The starting design was a 70-residue helical minibinder, set against a largely helical face of a nucleotidyltransferase family protein from an unclassified Salinisphaera. All structures and binding effects described here were computed, and none was measured.

Target sequence: MIRADYNPYMHALIENNRRAIAELCRRHRVHRLEVFGSLLRDDFDARDSDVDLIVEFEQDAAHSFENYLALKESLEHLFERSVDLIEPRTIRNRRLRHYIEQSKSSVYDAA

Starting binder: DPFDLLPVLLEAVGDPEGIRENFEEYKEEFEELQKELAEPEDQARLERIFKRYPEQQKKFEKLQALLESQ

This is the structural model for those sequences.
């Protein structure tokens, strides 16, 4: 019953911080935030694995690179580790896109 | 806004296979970005970003090296 993309450490990291994540998402005008596995990355260090996130900003907010970087920094401080914050529009690798779609889980959705 | 393209290009360094498979596309976009960033205001903005987020500068330099190696 254990799914290949399930990571209990990652699940606990997200669940323990869900309220703080929601506040950051509201502040930075995020429409949707999702988490996915890091198995497609070249740096497989289980103790220091990056947190891999997919972000969709509200349409008006998506144009500020500084807002994107500030959110990324805040999430890195929250999780005490590196965060890969990926916008769907930047994904050009078809294998990566497929993996993300099959492994992603919702973290935050704006009302 | 020329800075809309930066996340696309800078995060690509984490996917070398994607760069290799789409090399000409990335090279053209990087060259276009450099032209759009030539304005003094955009250069100053970029310098502020890289001073605040030095890891982004490292990604920019790595991308430049990757795209010029071919």
């Amino acid at each position: 019953m254990i799914r290949a993309d399930y990571n209990p450490y990652m699940h606990a990291l997200i669940e323990n911080n869900r309220r703080a994540i929601a506040e950051l998402c509201r502040r930075h005008r995020v429409h949707r935030l999702e988490v996915f596995g890091s198995l497609l990355r070249d740096d497989f260090d289980a103790r220091d694995s990056d947190v891999d996130l997919i972000v969709e900003f509200e349409q008006d907010a998506a144009h500020s690179f500084e807002n994107y970087l500030a959110l990324k920094e805040s999430l890195e401080h929250l999780f005490e580790r590196s965060v890969d914050l990926i916008e769907p529009r930047t994904i050009r690798n078809r294998r990566l896109r497929h993996y993300i779609e099959q492994s992603k889980s919702s973290v935050y959705d704006a009302a | 806004d020329p800075f809309d393209l930066l996340p696309v290009l800078l995060e690509a360094v984490g996917d070398p296979e994607g760069i290799r498979e789409n090399f000409e596309e990335y090279k053209e976009e990087f060259e276009e970005l450099q032209k759009e960033l030539a304005e003094p205001e955009d250069q100053a903005r970029l310098e502020r970003i890289f001073k605040r987020y030095p890891e982004q500068q490292k990604k920019f330099e790595k991308l430049q090296a990757l795209l010029e190696s071919q």

The binder's first helix laid F3, L6, P7 and L10 against target F65, with V8 on target T90 and E11 hydrogen-bonded to target Y68. The following loop and second helix reached target R92, N93 and R95. From the third helix onward, the binder met target F65, E66, L69 and E73. This design served as the first running best.

## Variant 1: I49Y

I49Y was predicted to impair binding severely. Binder I49, in the third helix, had rested against target F65 and E66, whereas the tyrosine variant could not be placed reliably on the target. The longer, rigid ring may have been too large for the space.

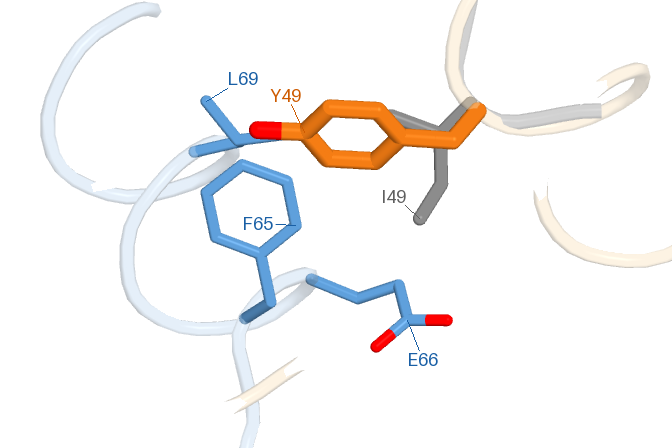
I49Y laid onto the earlier pose beside target F65, E66 and L69, with the old side chain gray, the new one orange and target residues blue. Each close-up shows one of several predicted models, with close polar atoms joined by dashes; the text counts only contacts that most of the models share.

## Variant 2: D15N and Y26M

With D15N and Y26M, computed binding went down. Binder D15, in the first loop, had hydrogen-bonded to target N93, and Y26, in the second helix, had lain against target R92. Neither replacement kept a lasting contact. Aromatic rings pair well with arginine, so losing the tyrosine may have mattered, as may losing the aspartate's charged acceptor.

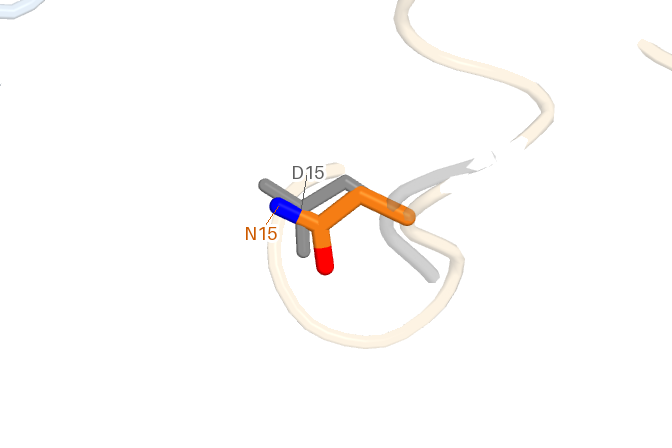
D15N, with the old binder laid onto the new pose and no target residue near enough to draw.

## Variant 3: F3G and N22T

The pair F3G and N22T sent computed binding sharply down, leaving no dependable placement. Binder F3 had leaned on target F65, while N22, in the second helix, had only grazed target R92. Glycine removes the ring and favors fraying of a helix, making F3G the likelier cause, though it was not tested alone.

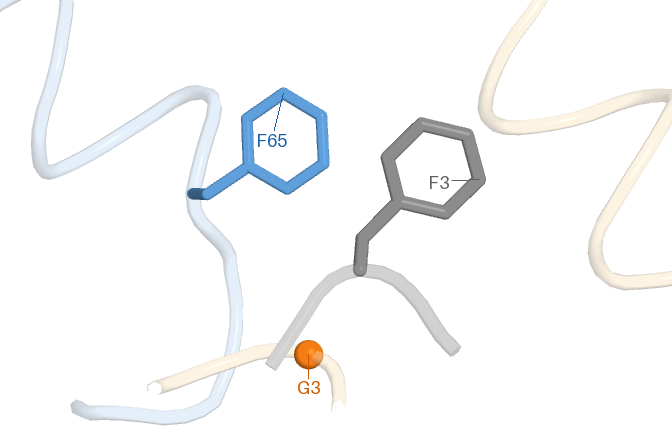
F3G beside target F65.

## Variant 4: D15G and E25R

D15G with E25R was predicted to impair binding. Glycine gave up the hydrogen bond from binder D15 to target N93. In the second helix, E25 had brushed target R92, but the arginine brushed N93 instead, and the binder shifted. Both changes removed negative charge near an arginine-rich stretch of the target, a plausible cost.

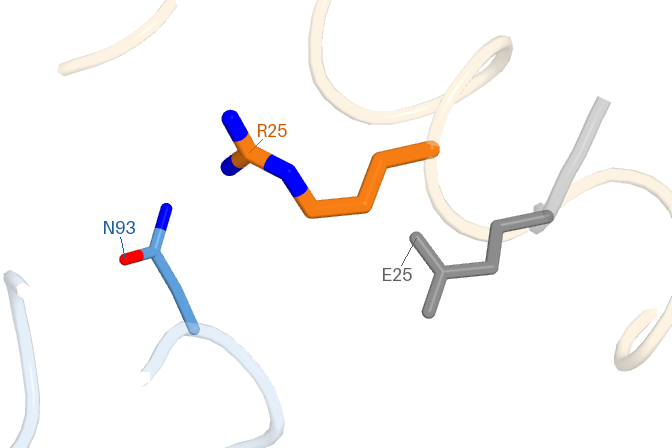
E25R near target N93, with the old binder laid onto the new pose.

## Variant 5: V8T

Computed binding went up with V8T, which became the running best. Threonine sat against target T90 just as valine had, so the contacts did not explain the gain. It exchanges a methyl for a hydroxyl while keeping a similar shape, which may have suited these polar surroundings.

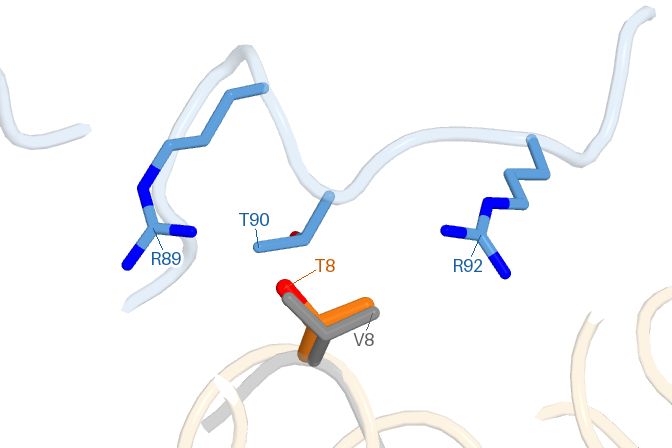
V8T among target R89, T90 and R92.

## Variant 6: Y26S and I49Y

Y26S and I49Y together brought a steep fall in computed binding. Binder Y26 had covered target R92, whereas the small serine only skimmed target L96. Y49 met target F65 and L69 instead of F65 and E66, and the binder sat differently. This fitted the earlier suggestion that tyrosine was too bulky there, although Y26S may have contributed.

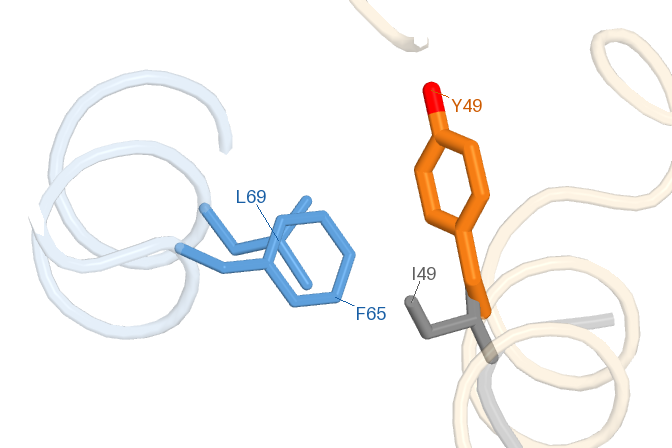
I49Y beside target F65 and L69, with the old binder laid onto the new pose.

## Variant 7: N22L and R45N

N22L combined with R45N lowered computed binding. Binder N22 now lay against target R92, and R45, in the third helix, formed a salt bridge with target E66. Both replacements lost touch with the target, the short, neutral asparagine being unable to supply an ion pair. Binder R48 took over the bridge, but contacts made by binder F3, D15 and E17 disappeared.

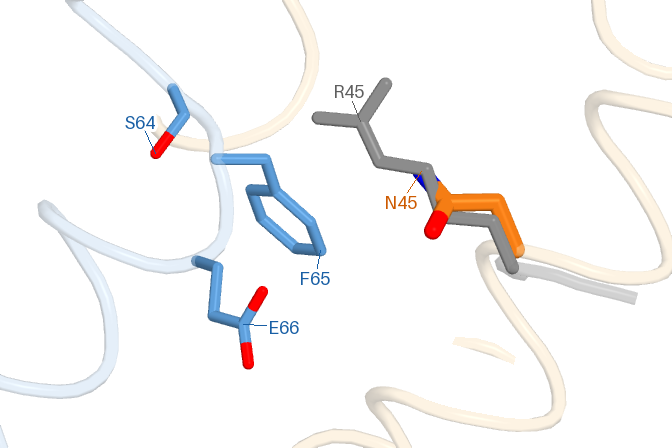
R45N near target S64, F65 and E66.

## Variant 8: L5E and E11Q

L5E and E11Q were predicted to improve binding, and both entered the running best. Binder position 5 made no persistent contact before or after. E11 had hydrogen-bonded to target Y68 but lay near the like charge of target D84. Q11 nestled against target Y68 and T90 and hydrogen-bonded to T90 and to target E87, including its backbone.

A neutral amide avoids the repulsion and can donate hydrogen bonds, which a carboxylate cannot. E11Q was therefore the more likely source of the gain, though it was not isolated.

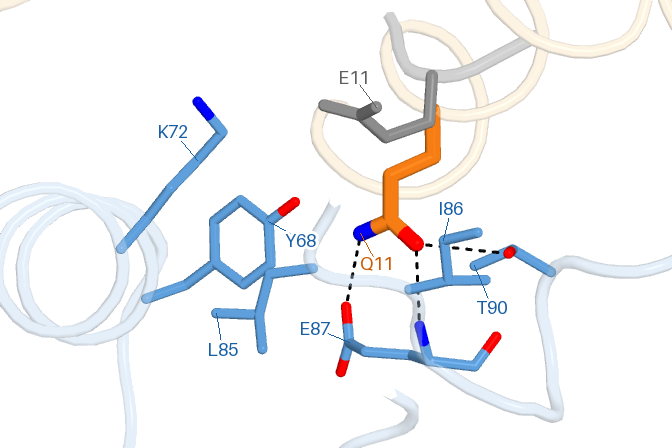
E11Q among target Y68, K72, L85, I86, E87 and T90.

## Variant 9: P7E and E32N

P7E and E32N raised computed binding, and the running best took on both. Binder P7 had touched target F65. The glutamate kept that contact, reached target Y68 and hydrogen-bonded to target H63, despite lying near the acidic target E87. Replacing proline may also have steadied the first helix. Binder position 32 had no regular contact in either form, so any contribution from it was probably indirect.

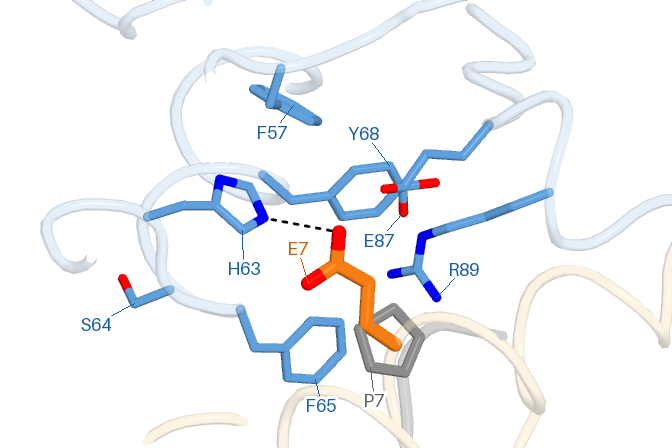
P7E among target F57, H63, S64, F65, Y68, E87 and R89.

## Variant 10: E25M and Q56P

A large drop in computed binding followed E25M and Q56P. Binder E25 had by now formed a salt bridge with target R92, which methionine reduced to a simple touch. P56 still met target L69, as Q56 had, but proline lacks a backbone NH and may have distorted the fourth helix. The bonds from binder E7 to target H63 and from binder E17 to target N93 also vanished.

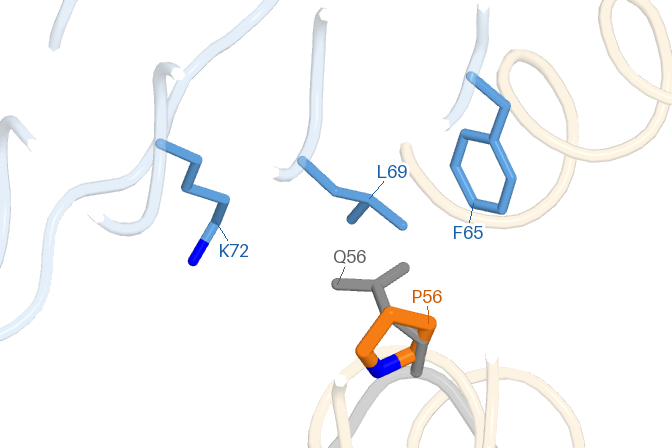
Q56P near target F65, L69 and K72.

## Variant 11: T8G

T8G left computed binding essentially unchanged, and the running best kept threonine. Where binder T8 had rested on target T90, glycine only grazed T90 and R89, while the backbone of binder D4 gained a hydrogen bond to target R89. The threonine contact thus seemed dispensable, and the earlier gain may have come from removing valine.

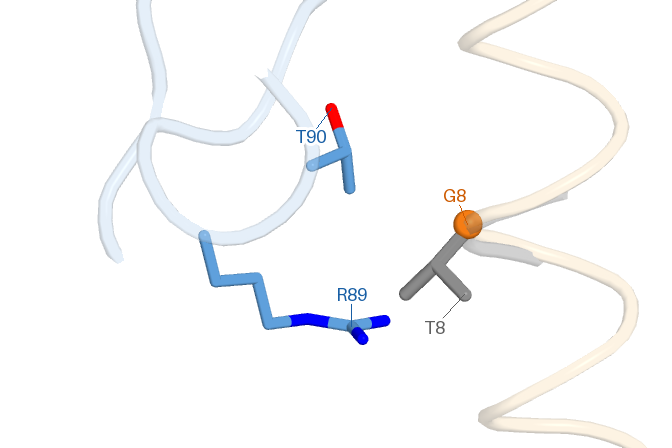
T8G beside target R89 and T90.

## Variant 12: E7H and E25R

E7H alongside E25R was predicted to impair binding. Histidine stayed against target F65 and Y68 but traded the bond to target H63 for bonds to target E87 and R89, while binder Q11 lost its own bonds to E87. R25 turned a salt bridge with target R92 into a meeting of like charges. Either effect could have outweighed the new salt bridges made by binder D4 and E5.

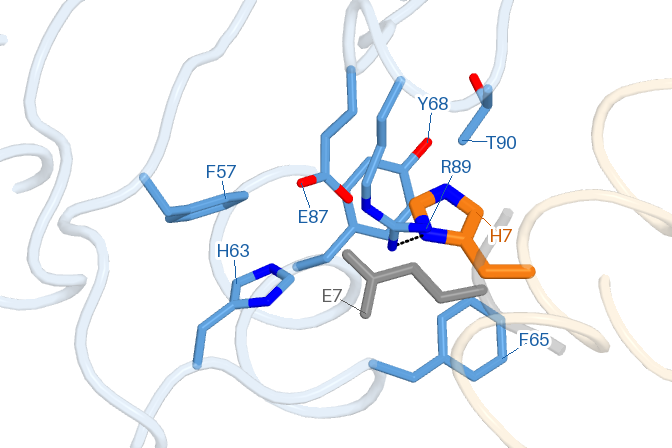
E7H among target F57, H63, F65, Y68, E87, R89 and T90.

## Variant 13: L10D and E17Y

Computed binding fell with L10D and E17Y. Binder L10 had pressed against target F65, whereas aspartate, short and charged, hardly reached F65 or Y68. In the second helix, tyrosine gave up the hydrogen bond of E17 to target N93 and its salt bridge with target R95, only brushing N93. A hydrophobic contact and an ion pair went together, so their costs could not be separated.

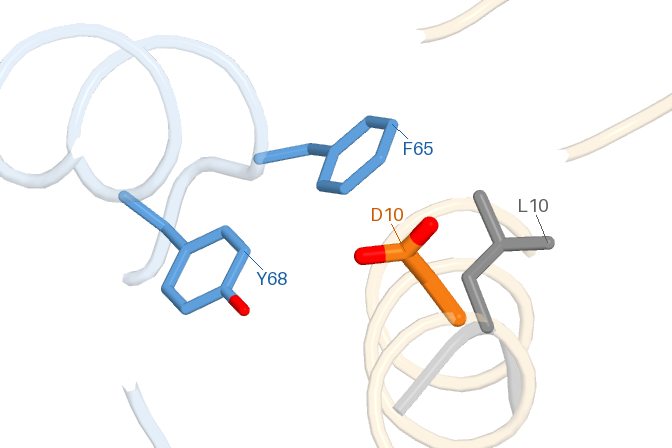
L10D beside target F65 and Y68.

## Variant 14: F3M and D15E

F3M and D15E made computed binding go down. Methionine still touched target F65, and E15 retained the hydrogen bond to target N93 and the contact with target L96, though it fitted less snugly against N93. Nearby, binder E17 lost its links to target N93 and R95. The longer acid may have displaced the loop, or methionine may have been a poorer partner for the F65 ring.

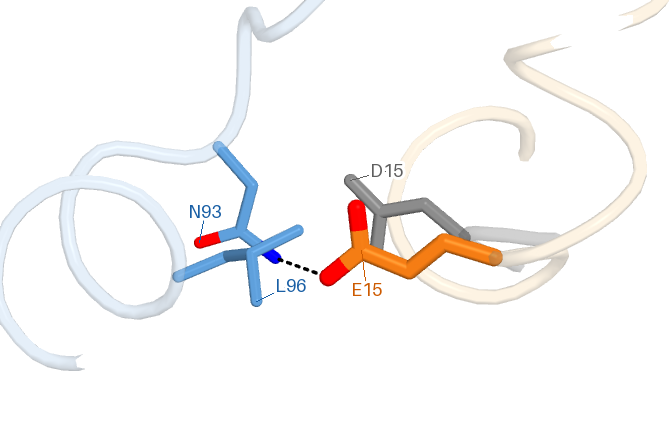
D15E beside target N93 and L96.

## Variant 15: E7Q and Q11F

The combination of E7Q and Q11F was predicted to impair binding. Like histidine before it, Q7 bonded to target E87 and R89 instead of H63. F11 exchanged the hydrogen bonds of Q11 for contacts with target I86, T90, I91 and L96. Neither easing the charge clash at binder position 7 nor adding hydrophobic contact appeared to repay what was lost.

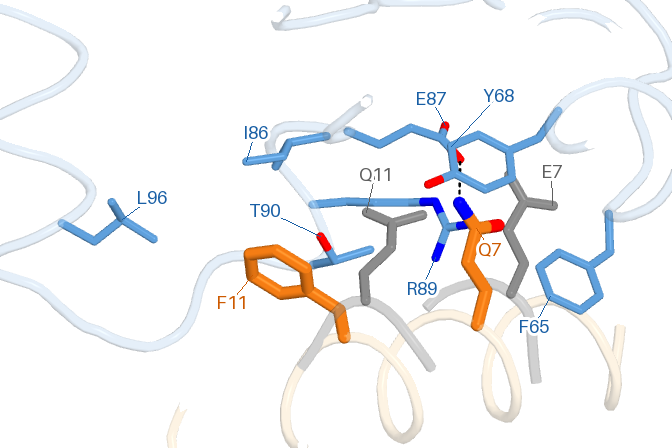
E7Q and Q11F among target F65, Y68, I86, E87, R89, T90 and L96.

## Variant 16: Q11L and Q56H

With Q11L and Q56H, computed binding dropped steeply, and no trustworthy arrangement of the complex emerged. Leucine could not reproduce the hydrogen bonds of binder Q11 to target E87 and T90. Histidine put a ring where binder Q56 had met target L69, and may have added to the loss.

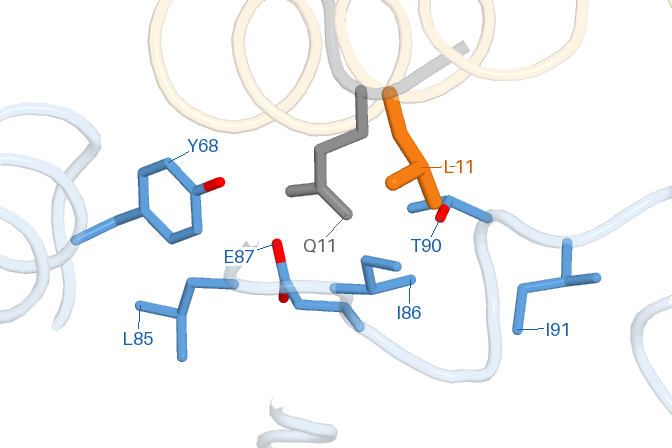
Q11L laid onto the earlier pose among target Y68, L85, I86, E87, T90 and I91.

## Variant 17: T8Y and Q11R

T8Y with Q11R was predicted to impair binding greatly. Y8 extended the contact with target T90 to R92. R11 lay against target I86 and hydrogen-bonded to T90, but did not keep the bonds to target E87, despite its opposite charge. Binder E7 and D15 lost their hydrogen bonds too, suggesting that the larger side chains had unseated this part of the binder.

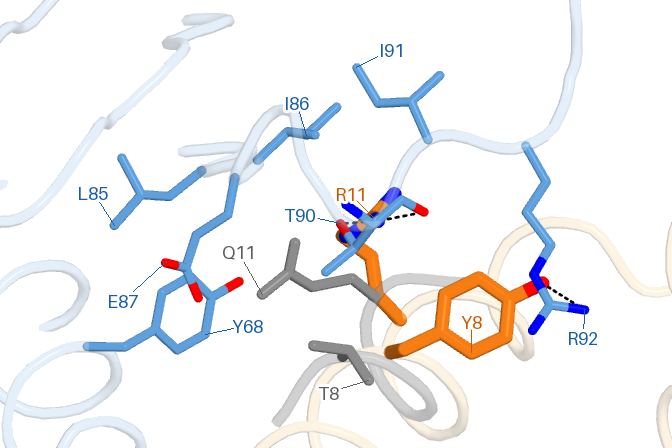
Q11R and T8Y among target Y68, L85, I86, E87, T90, I91 and R92.

## Variant 18: Q11W

Q11W on its own brought computed binding down. Tryptophan lay against target I86, T90 and L96 but made none of the glutamine's hydrogen bonds, and binder E7 lost its bond to target H63. With no accompanying change, this was the clearest sign that a compact polar side chain suited the site better than a large aromatic one.

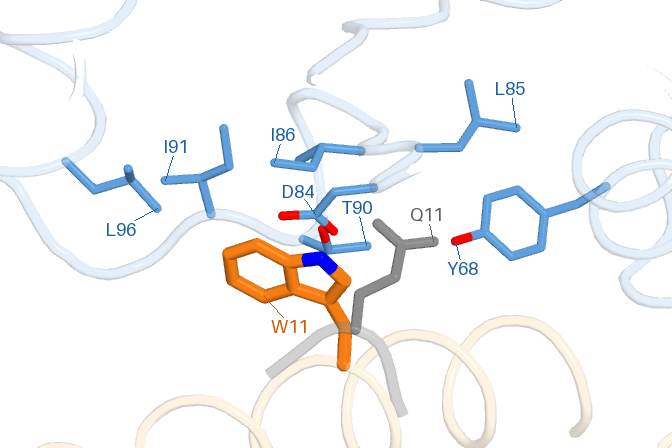
Q11W among target Y68, D84, L85, I86, T90, I91 and L96.

## What the target wanted

Variant 9 was the best design overall, carrying L5E, P7E, V8T, E11Q and E32N. It was predicted to bind far better than the starting design, with a confidently modelled interface.

Final binder: DPFDELETLLQAVGDPEGIRENFEEYKEEFENLQKELAEPEDQARLERIFKRYPEQQKKFEKLQALLESQ

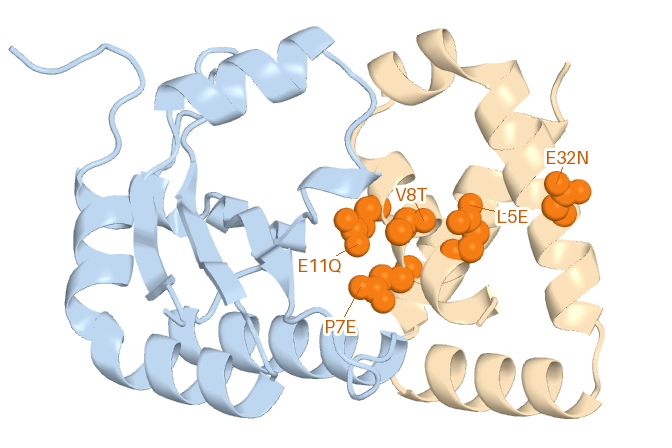
The whole final complex, with the target pale blue, the binder pale orange and side chains that differ from the start shown as orange spheres.

The predictions favored a hydrophobic cover for target F65, supplied by binder F3, L6, L10 and I49. Beside it, they favored glutamine at binder position 11, hydrogen-bonding to target E87 and T90, and glutamate at position 7, reaching target H63. Position 8 did as well with glycine as with threonine, and better with threonine than with valine.

Around this center, the favored designs matched the target's charges. Binder D15 and E17 engaged target N93 and R95, while E25 and E29, with N22 and Y26, surrounded target R92. Binder R45 and R52 paired with target E66 and E73, and Y53 and Q56 covered target L69. Support for these positions came from paired changes or from contacts alone, so their individual worth remained uncertain.

The predictions argued most directly against tyrosine at binder position 49 and tryptophan at position 11. More tentatively, they disfavored other hydrophobic or charged residues at 11, glycine or aspartate in the cover over target F65, proline in the fourth helix, and positive charge facing target R92.